The target is a CENP-V/GFA domain-containing protein from Gammaproteobacteria.

Target sequence: MRYIGSCHCQKIKFACEFELKQPTICNCSYCTKRHTILHIVDEIKIYEGKKDLTSYTFNKMKGVHHFCKHCGIFIYSIPPEPIYPYAISLCTLDKCDWEHLPLFHFEGRSL

Starting minibinder sequence: GGLLERIEELIRRIERLIERAPPRQRRKLEHILRKVKILRHAVRQGLSEKYAEKVLKRFQERVERVIAA

This is the structural model for those sequences.
Amino acid sequence: MRYIGSCHCQKIKFACEFELKQPTICNCSYCTKRHTILHIVDEIKIYEGKKDLTSYTFNKMKGVHHFCKHCGIFIYSIPPEPIYPYAISLCTLDKCDWEHLPLFHFEGRSL
Amino acid sequence: GGLLERIEELIRRIERLIERAPPRQRRKLEHILRKVKILRHAVRQGLSEKYAEKVLKRFQERVERVIAA
């Protein structure tokens, strides 16, 4: 299914295509502070506001986390090893009913 | 499915290898095992088979290199 998403201030708009399966919460040191609902996707297309994205990375073995530099909303991340290409925030998607699905708890602190 | 079953077979194979591995190989195999479990999670979330098969093949080859060393 194709989804459209945006940050709070609407400067960043993106699209992705995936089937919603397991809304995911990660317990790694960054995710416990950022706290969002994740889903793995093959592709993400930023069609508006690429210049408004900024990134955060820590320790060279961690992924790159992309968020809006104006309103701070997390959009997507790229893992340090390409086991999968992207993880997105389901919380930023229009008409995405992830709340009716059970949450998968991913043990990110064990990595 | 074929892809998920092949990933599960690799997981079981690595777990068996770990039981008999020397300490130097065991740490390497445990590291690979954790990554293959991430791949399993990604495939369960609908990661494309084409992408996932490339990653699976890379891990199969990495296991063979560890046990051949």

All structures and binding outcomes here are computed predictions, and none comes from a laboratory measurement.

The first candidate makes the substitution L39I in helix 2 of the binder and is predicted to bind more weakly than the starting design, which remains the template. Leu39 rests against the target's Ile83, and so does Ile39, so the contacts do not explain the loss. Isoleucine branches closer to the backbone, which may suit this helical position less well.

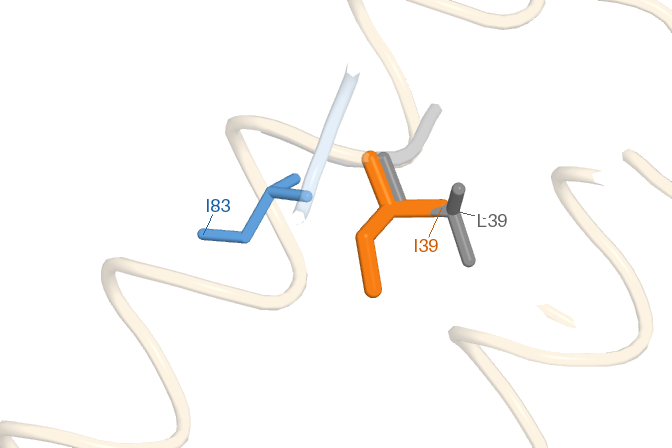
L39I beside the target's Ile83, with the old side chain in gray, the new one in orange and target residues in blue. Each close-up shows one of several predicted models, with close polar atoms joined by dashes; the text counts only contacts that most of the models share.

Y51W, in helix 3, is predicted to be tolerated, with no clear gain, and the template keeps its tyrosine. Tyr51 hydrogen-bonds to the backbone of the target's Pro82 and lies against Tyr84 and Pro85. Tryptophan preserves all of this, adding a backbone hydrogen bond to Ile83 and packing against Pro82. An aromatic ring with a hydrogen-bond donor seems to serve in either form.

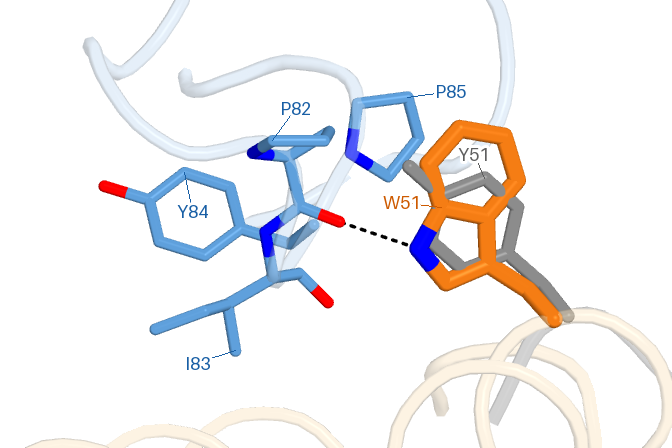
Y51W with the target's Pro82, Ile83, Tyr84 and Pro85.

The next candidate combines S48K and R58Q and is expected to be a stronger binder, so it becomes the template. In the loop between helices 2 and 3, Lys48 keeps the backbone hydrogen bond that serine makes to the target's Asp42 and also packs against that residue. In helix 3, Arg58 only grazes the target's Glu81, Pro82 and Ile83, and Gln58 has no lasting contact. A positive side chain beside an aspartate is a plausible benefit, but neither substitution is tested alone.

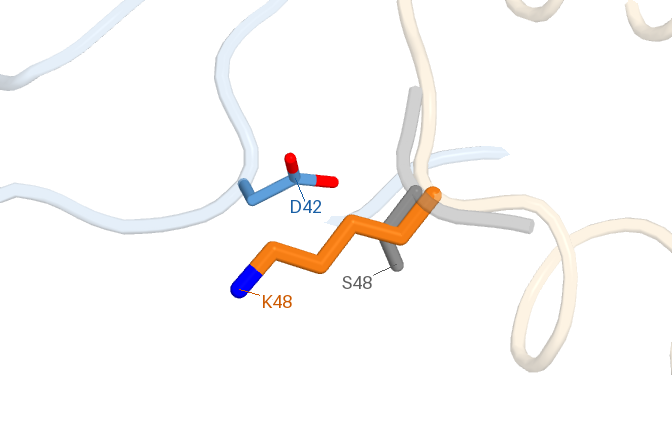
S48K next to the target's Asp42.

Together, I38T and L39M in helix 2 are predicted to be severely damaging and are not kept. Ile38 fills a hydrophobic patch formed by the target's Ile83, Tyr84, Phe106 and Leu111, whereas the smaller, more polar threonine reaches only Ile83 and Phe106. Met39 still touches Ile83, as leucine does. A hydroxyl in this oily patch could be costly, though the methionine may share the blame.

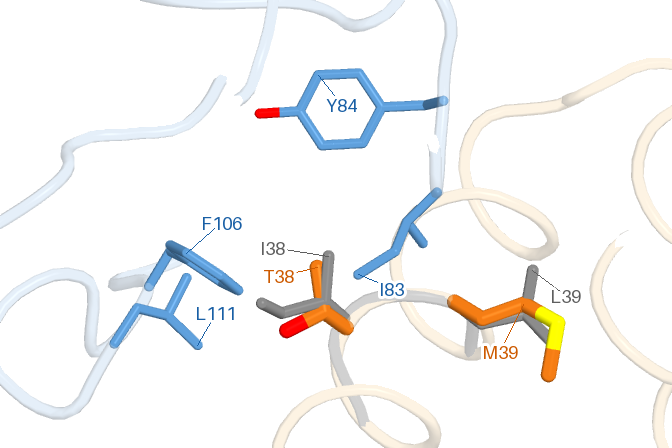
I38T and L39M with the target's Ile83, Tyr84, Phe106 and Leu111.

With Y51L and R62E, both in helix 3, the binder is predicted to bind far more weakly, and the template stands. Leu51 has neither the ring nor the hydroxyl of tyrosine and loses hold of the target's Pro82, Tyr84 and Pro85. Glu62 cannot form the salt bridge that arginine makes with the target's Glu81. The binder's Leu47 also leaves Pro85. Either substitution could account for much of the drop.

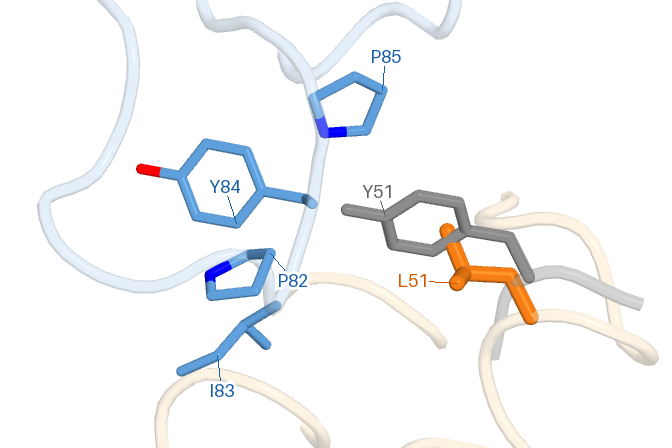
Y51L with the target's Pro82, Ile83, Tyr84 and Pro85.

R44Y, in helix 2, is predicted to be neutral and is not carried forward. Arg44 just brushes the target's Lys21 and Gln22. Tyrosine settles against Gln22, and the binder's His41 gains a hydrogen bond to the same residue. These additions bring no clear benefit, which suggests that position 44 lies at the margin of the interface.

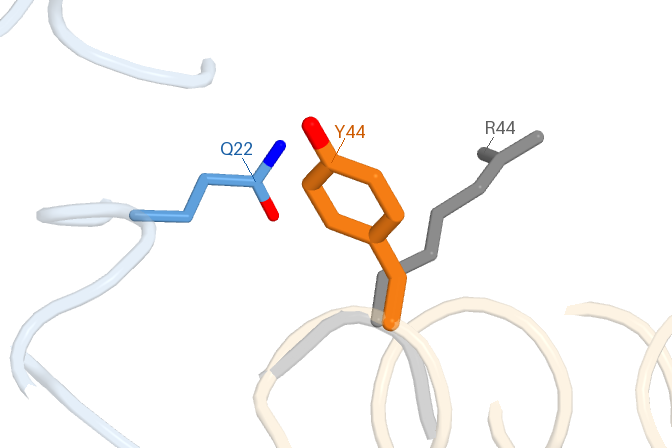
R44Y beside the target's Gln22.

Y51W returns, now on the template carrying Lys48 and Gln58, and is predicted to bind about as tightly as that template. Tryptophan again covers the target's Pro82, Tyr84 and Pro85 and hydrogen-bonds to the backbone of Pro82 and Ile83. The larger ring fits, but its extra contacts do not improve the prediction, so Tyr51 stays.

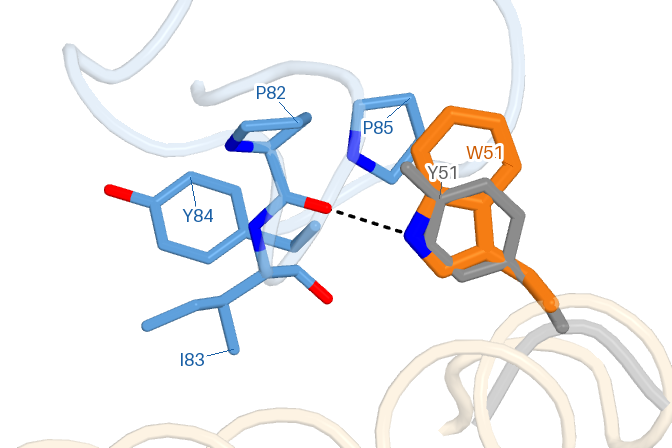
Y51W on the updated template, with the target's Pro82, Ile83, Tyr84 and Pro85.

A candidate pairing K35L with L39M in helix 2 is expected to be a much weaker binder and is set aside. Leu35 still lies against the target's Glu81 and Ile83 but lacks the charge for lysine's salt bridge to Glu81. Met39 stays on Ile83, while the binder's Lys48 loses its backbone hydrogen bond to Asp42. The missing salt bridge is a likely cause, although L39M appears in both this pair and the damaging one with I38T.

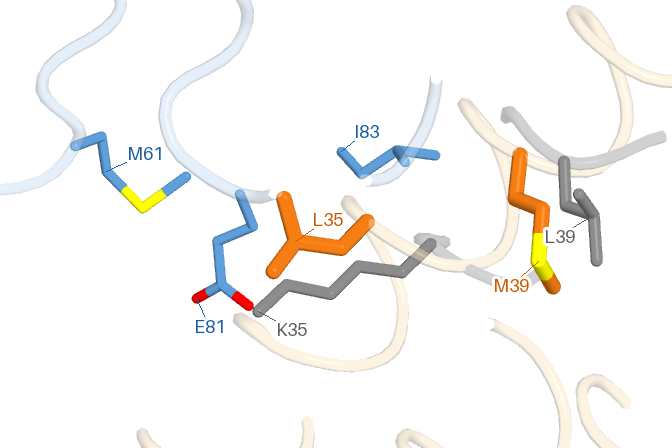
K35L and L39M with the target's Met61, Glu81 and Ile83.

K35E on its own is predicted to be highly damaging, so the template retains Lys35. Glutamate still touches the target's Ile83, but it replaces the salt bridge with a negative charge close to Glu81. Other binder residues let go too: Arg62 from Glu81, Leu47 from Pro85 and Lys48 from Asp42. Repulsion at this one site appears to unsettle a wide stretch of the interface.

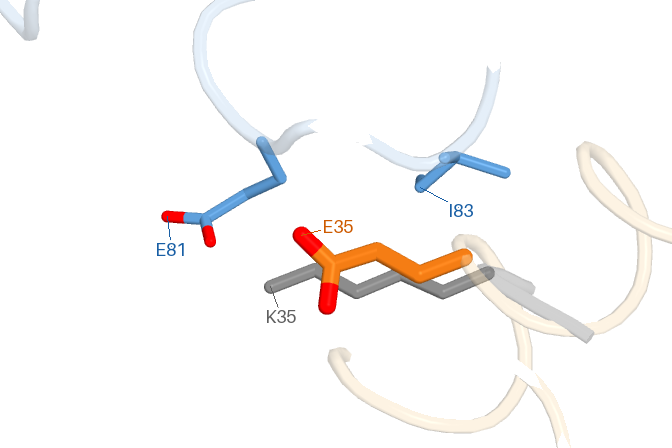
K35E near the target's Glu81 and Ile83.

Q45H, in helix 2, is predicted to bind much more weakly and is dropped. Gln45 hydrogen-bonds to the target's Thr24 and to the backbone of Gln22 and Ile40, while packing against His39 and Ile40. With histidine, the binder has no reliably predicted placement, so its new contacts are unknown. Glutamine's flexible amide can donate and accept hydrogen bonds in an arrangement that a rigid ring probably cannot copy.

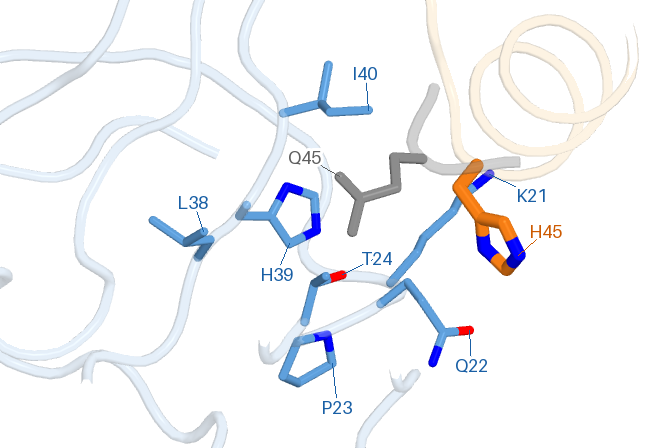
Q45H with the target's Lys21, Gln22, Pro23, Thr24, Leu38, His39 and Ile40.

The candidate with L39F is expected to be a far weaker binder, and Leu39 stays. Phenylalanine still meets the target's Ile83, but the binder's Ile38 loses that contact, Lys35 loses its salt bridge to Glu81, and Lys48 loses its hydrogen bond to Asp42. A new hydrogen bond from the binder's Arg34 to the backbone of Leu111 does not make up for this. The bulky ring may displace its neighbors, and with the isoleucine result this suggests that shape matters here as well as hydrophobicity.

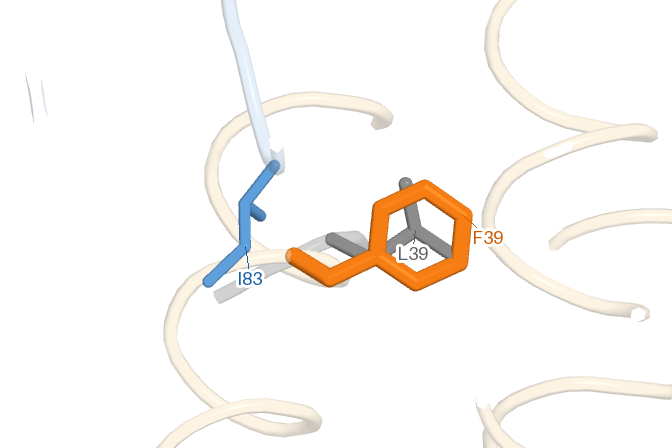
L39F against the target's Ile83.

I38V is predicted to be advantageous and enters the template. Valine is shorter than isoleucine by a single carbon, yet it touches the same target residues: Ile83, Tyr84, Phe106 and Leu111. The contacts therefore give no reason for the gain, though the smaller side chain may sit more comfortably. Threonine is about the same size and fares badly alongside L39M, which is consistent with a need for a nonpolar side chain.

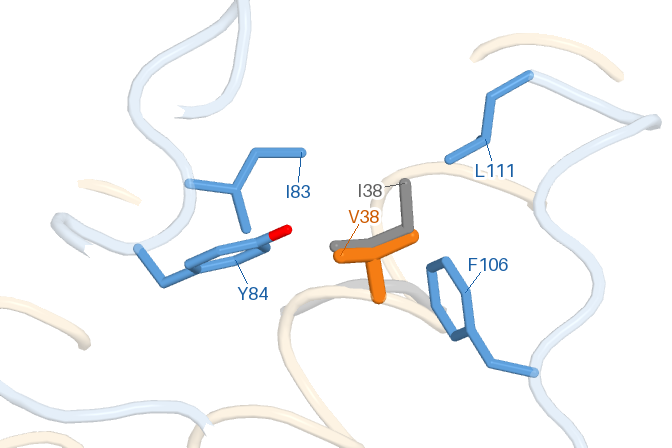
I38V with the target's Ile83, Tyr84, Phe106 and Leu111.

E49R, in helix 3, leaves predicted binding essentially unchanged and is not adopted. Neither glutamate nor arginine makes a stable contact with the target, which probably explains why even a charge reversal has so little effect.

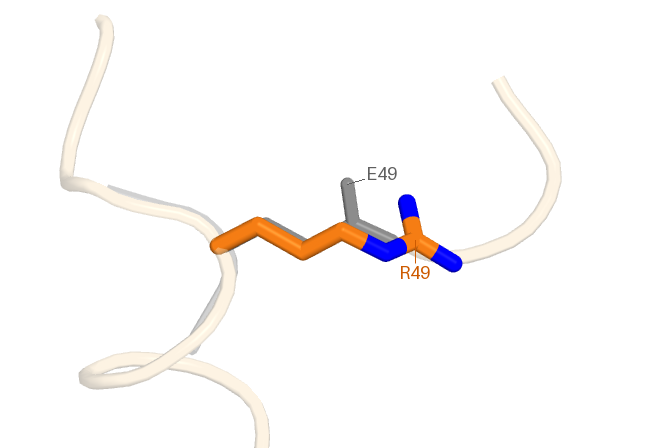
E49R, with no target residue close enough to be drawn.

Farther along helix 3, E61R is predicted to be tolerated without benefit, and the template keeps Glu61. The old and new side chains both stay clear of the target. Added positive charge seems to achieve little without an acidic partner within reach.

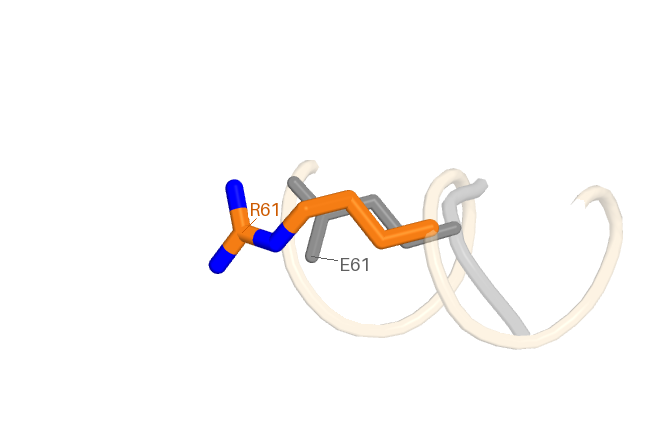
E61R, which has no target residue near enough to show.

Combining L39Q and Q45R gives a candidate predicted to bind far more weakly, and it is discarded. No dependable bound arrangement emerges, so the explanation rests on the template's contacts. Gln39 puts a polar group where leucine meets the target's Ile83. Arg45 puts a long, charged side chain where glutamine bonds to the target's Gln22, Thr24 and Ile40. Both positions are sensitive to single substitutions, so either could be responsible.

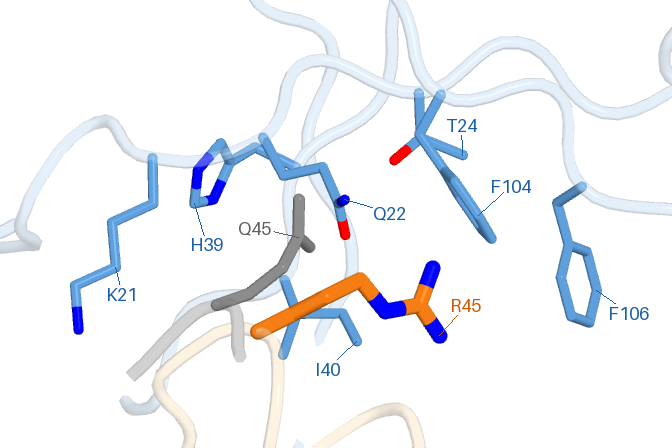
Q45R with the target's Lys21, Gln22, Thr24, His39, Ile40, Phe104 and Phe106.

With L47I, in the loop, the binder is predicted to bind more tightly, and this candidate becomes the template. Leu47 packs against the target's Tyr84 and Pro85, whereas isoleucine only skims these and Ile40, Asp42 and Ile83. Meanwhile the binder's Gln45 trades its hydrogen bond to Thr24 for one to the target's His39. Direct packing does not account for the gain; the branched side chain may instead reshape the loop and reposition Gln45.

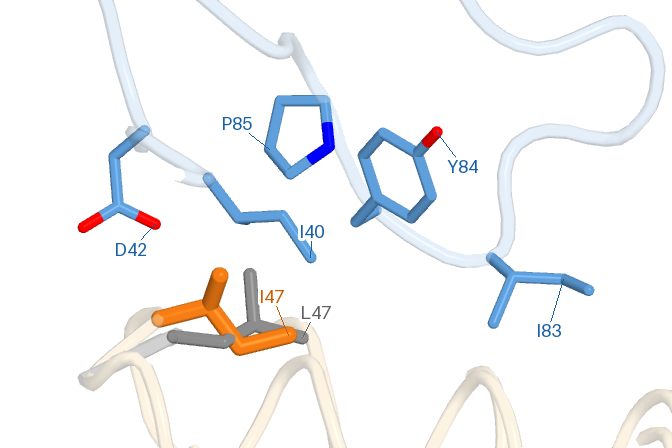
L47I with the target's Ile40, Asp42, Ile83, Tyr84 and Pro85.

The loop substitutions I47M and K48N are jointly predicted to be very damaging, and neither is kept. Met47 packs against the target's Tyr84, and the binder's Gln45 regains its bond to Thr24. Asn48 preserves the backbone hydrogen bond to the target's Asp42, but gives up lysine's packing there and the salt bridge it makes to Glu43 in this template. Losing positive charge beside these acids may be the main cost, though an effect of methionine on the loop cannot be excluded.

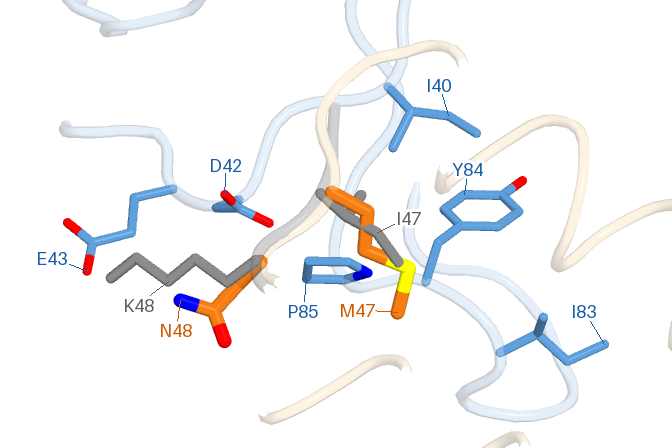
I47M and K48N with the target's Ile40, Asp42, Glu43, Ile83, Tyr84 and Pro85.

A candidate carrying K35H and Y51Q is expected to be a weaker binder, leaving the template as it is. His35 touches the target's Glu81 and Ile83 without forming the salt bridge. Gln51 keeps the hydrogen bond to the Pro82 backbone but loses the ring's packing on Pro82, Tyr84 and Pro85. The binder's His41 also loses a hydrogen bond to Thr24, and its Ala42 slips off Ile40. Each substitution preserves only part of its predecessor's role, and their effects cannot be separated.

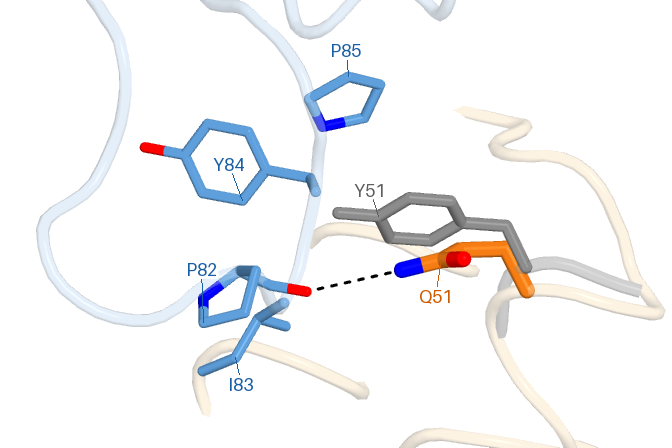
Y51Q with the target's Pro82, Ile83, Tyr84 and Pro85.

R44K is predicted to make no real difference, so Arg44 remains. Arginine only glances the target's Lys21, and lysine makes similarly faint contact with Lys21 and Gln22. As with tyrosine, the result suggests that little depends on this position.

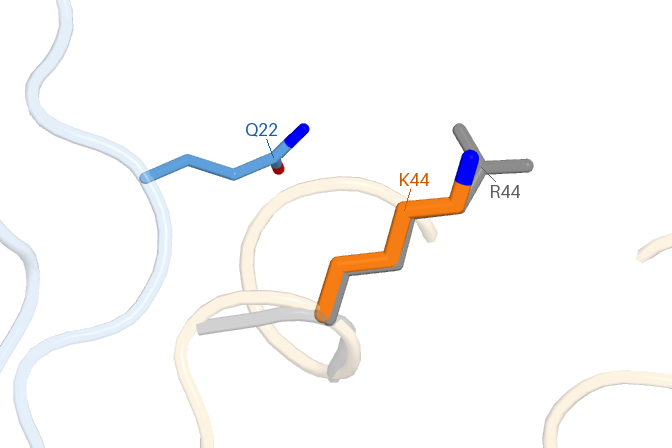
R44K beside the target's Gln22.

The best design carries I38V, L47I, S48K and R58Q. It is predicted to bind far more tightly than the starting design, and its interface is modelled with confidence.

Final sequence: GGLLERIEELIRRIERLIERAPPRQRRKLEHILRKVKVLRHAVRQGIKEKYAEKVLKQFQERVERVIAA

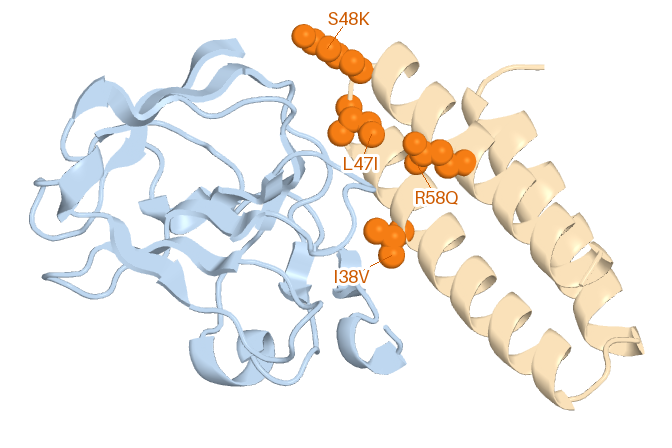
The whole final complex, with the target in pale blue, the binder in pale orange and the side chains that differ from the start as orange spheres.

The predictions favor a binder that wraps the target's loop from Glu81 to Pro85 in well-fitted hydrophobic side chains. Around the target's Ile83, that means a compact valine at binder position 38, which also reaches Phe106 and Leu111, and leucine at 39, supported by Val55 and Phe59. Position 51 suits an aromatic hydrogen-bond donor, either tyrosine or tryptophan, and the binder's loop does best with isoleucine at 47. The binder's His41 covers the target's Phe104 and Phe106, and its Ala42 meets Ile40 and Tyr84, although neither is varied here.

Among polar contacts, the predictions favor Gln45 for its hydrogen bonds to the target's Gln22, His39 and Ile40. They also favor positive charge facing the target's acids: Lys35 and Arg62 at Glu81, and Lys48 at Asp42 and Glu43. The evidence for positions 48 and 62 comes only from paired substitutions.

The clearest things to avoid are a negative charge at binder position 35, isoleucine or phenylalanine at 39, and histidine at 45. Paired substitutions also caution against a polar residue at 38, methionine at 39 and removal of the ring at 51. Positions 44, 49 and 61 accept the changes tried, but offer no predicted gain.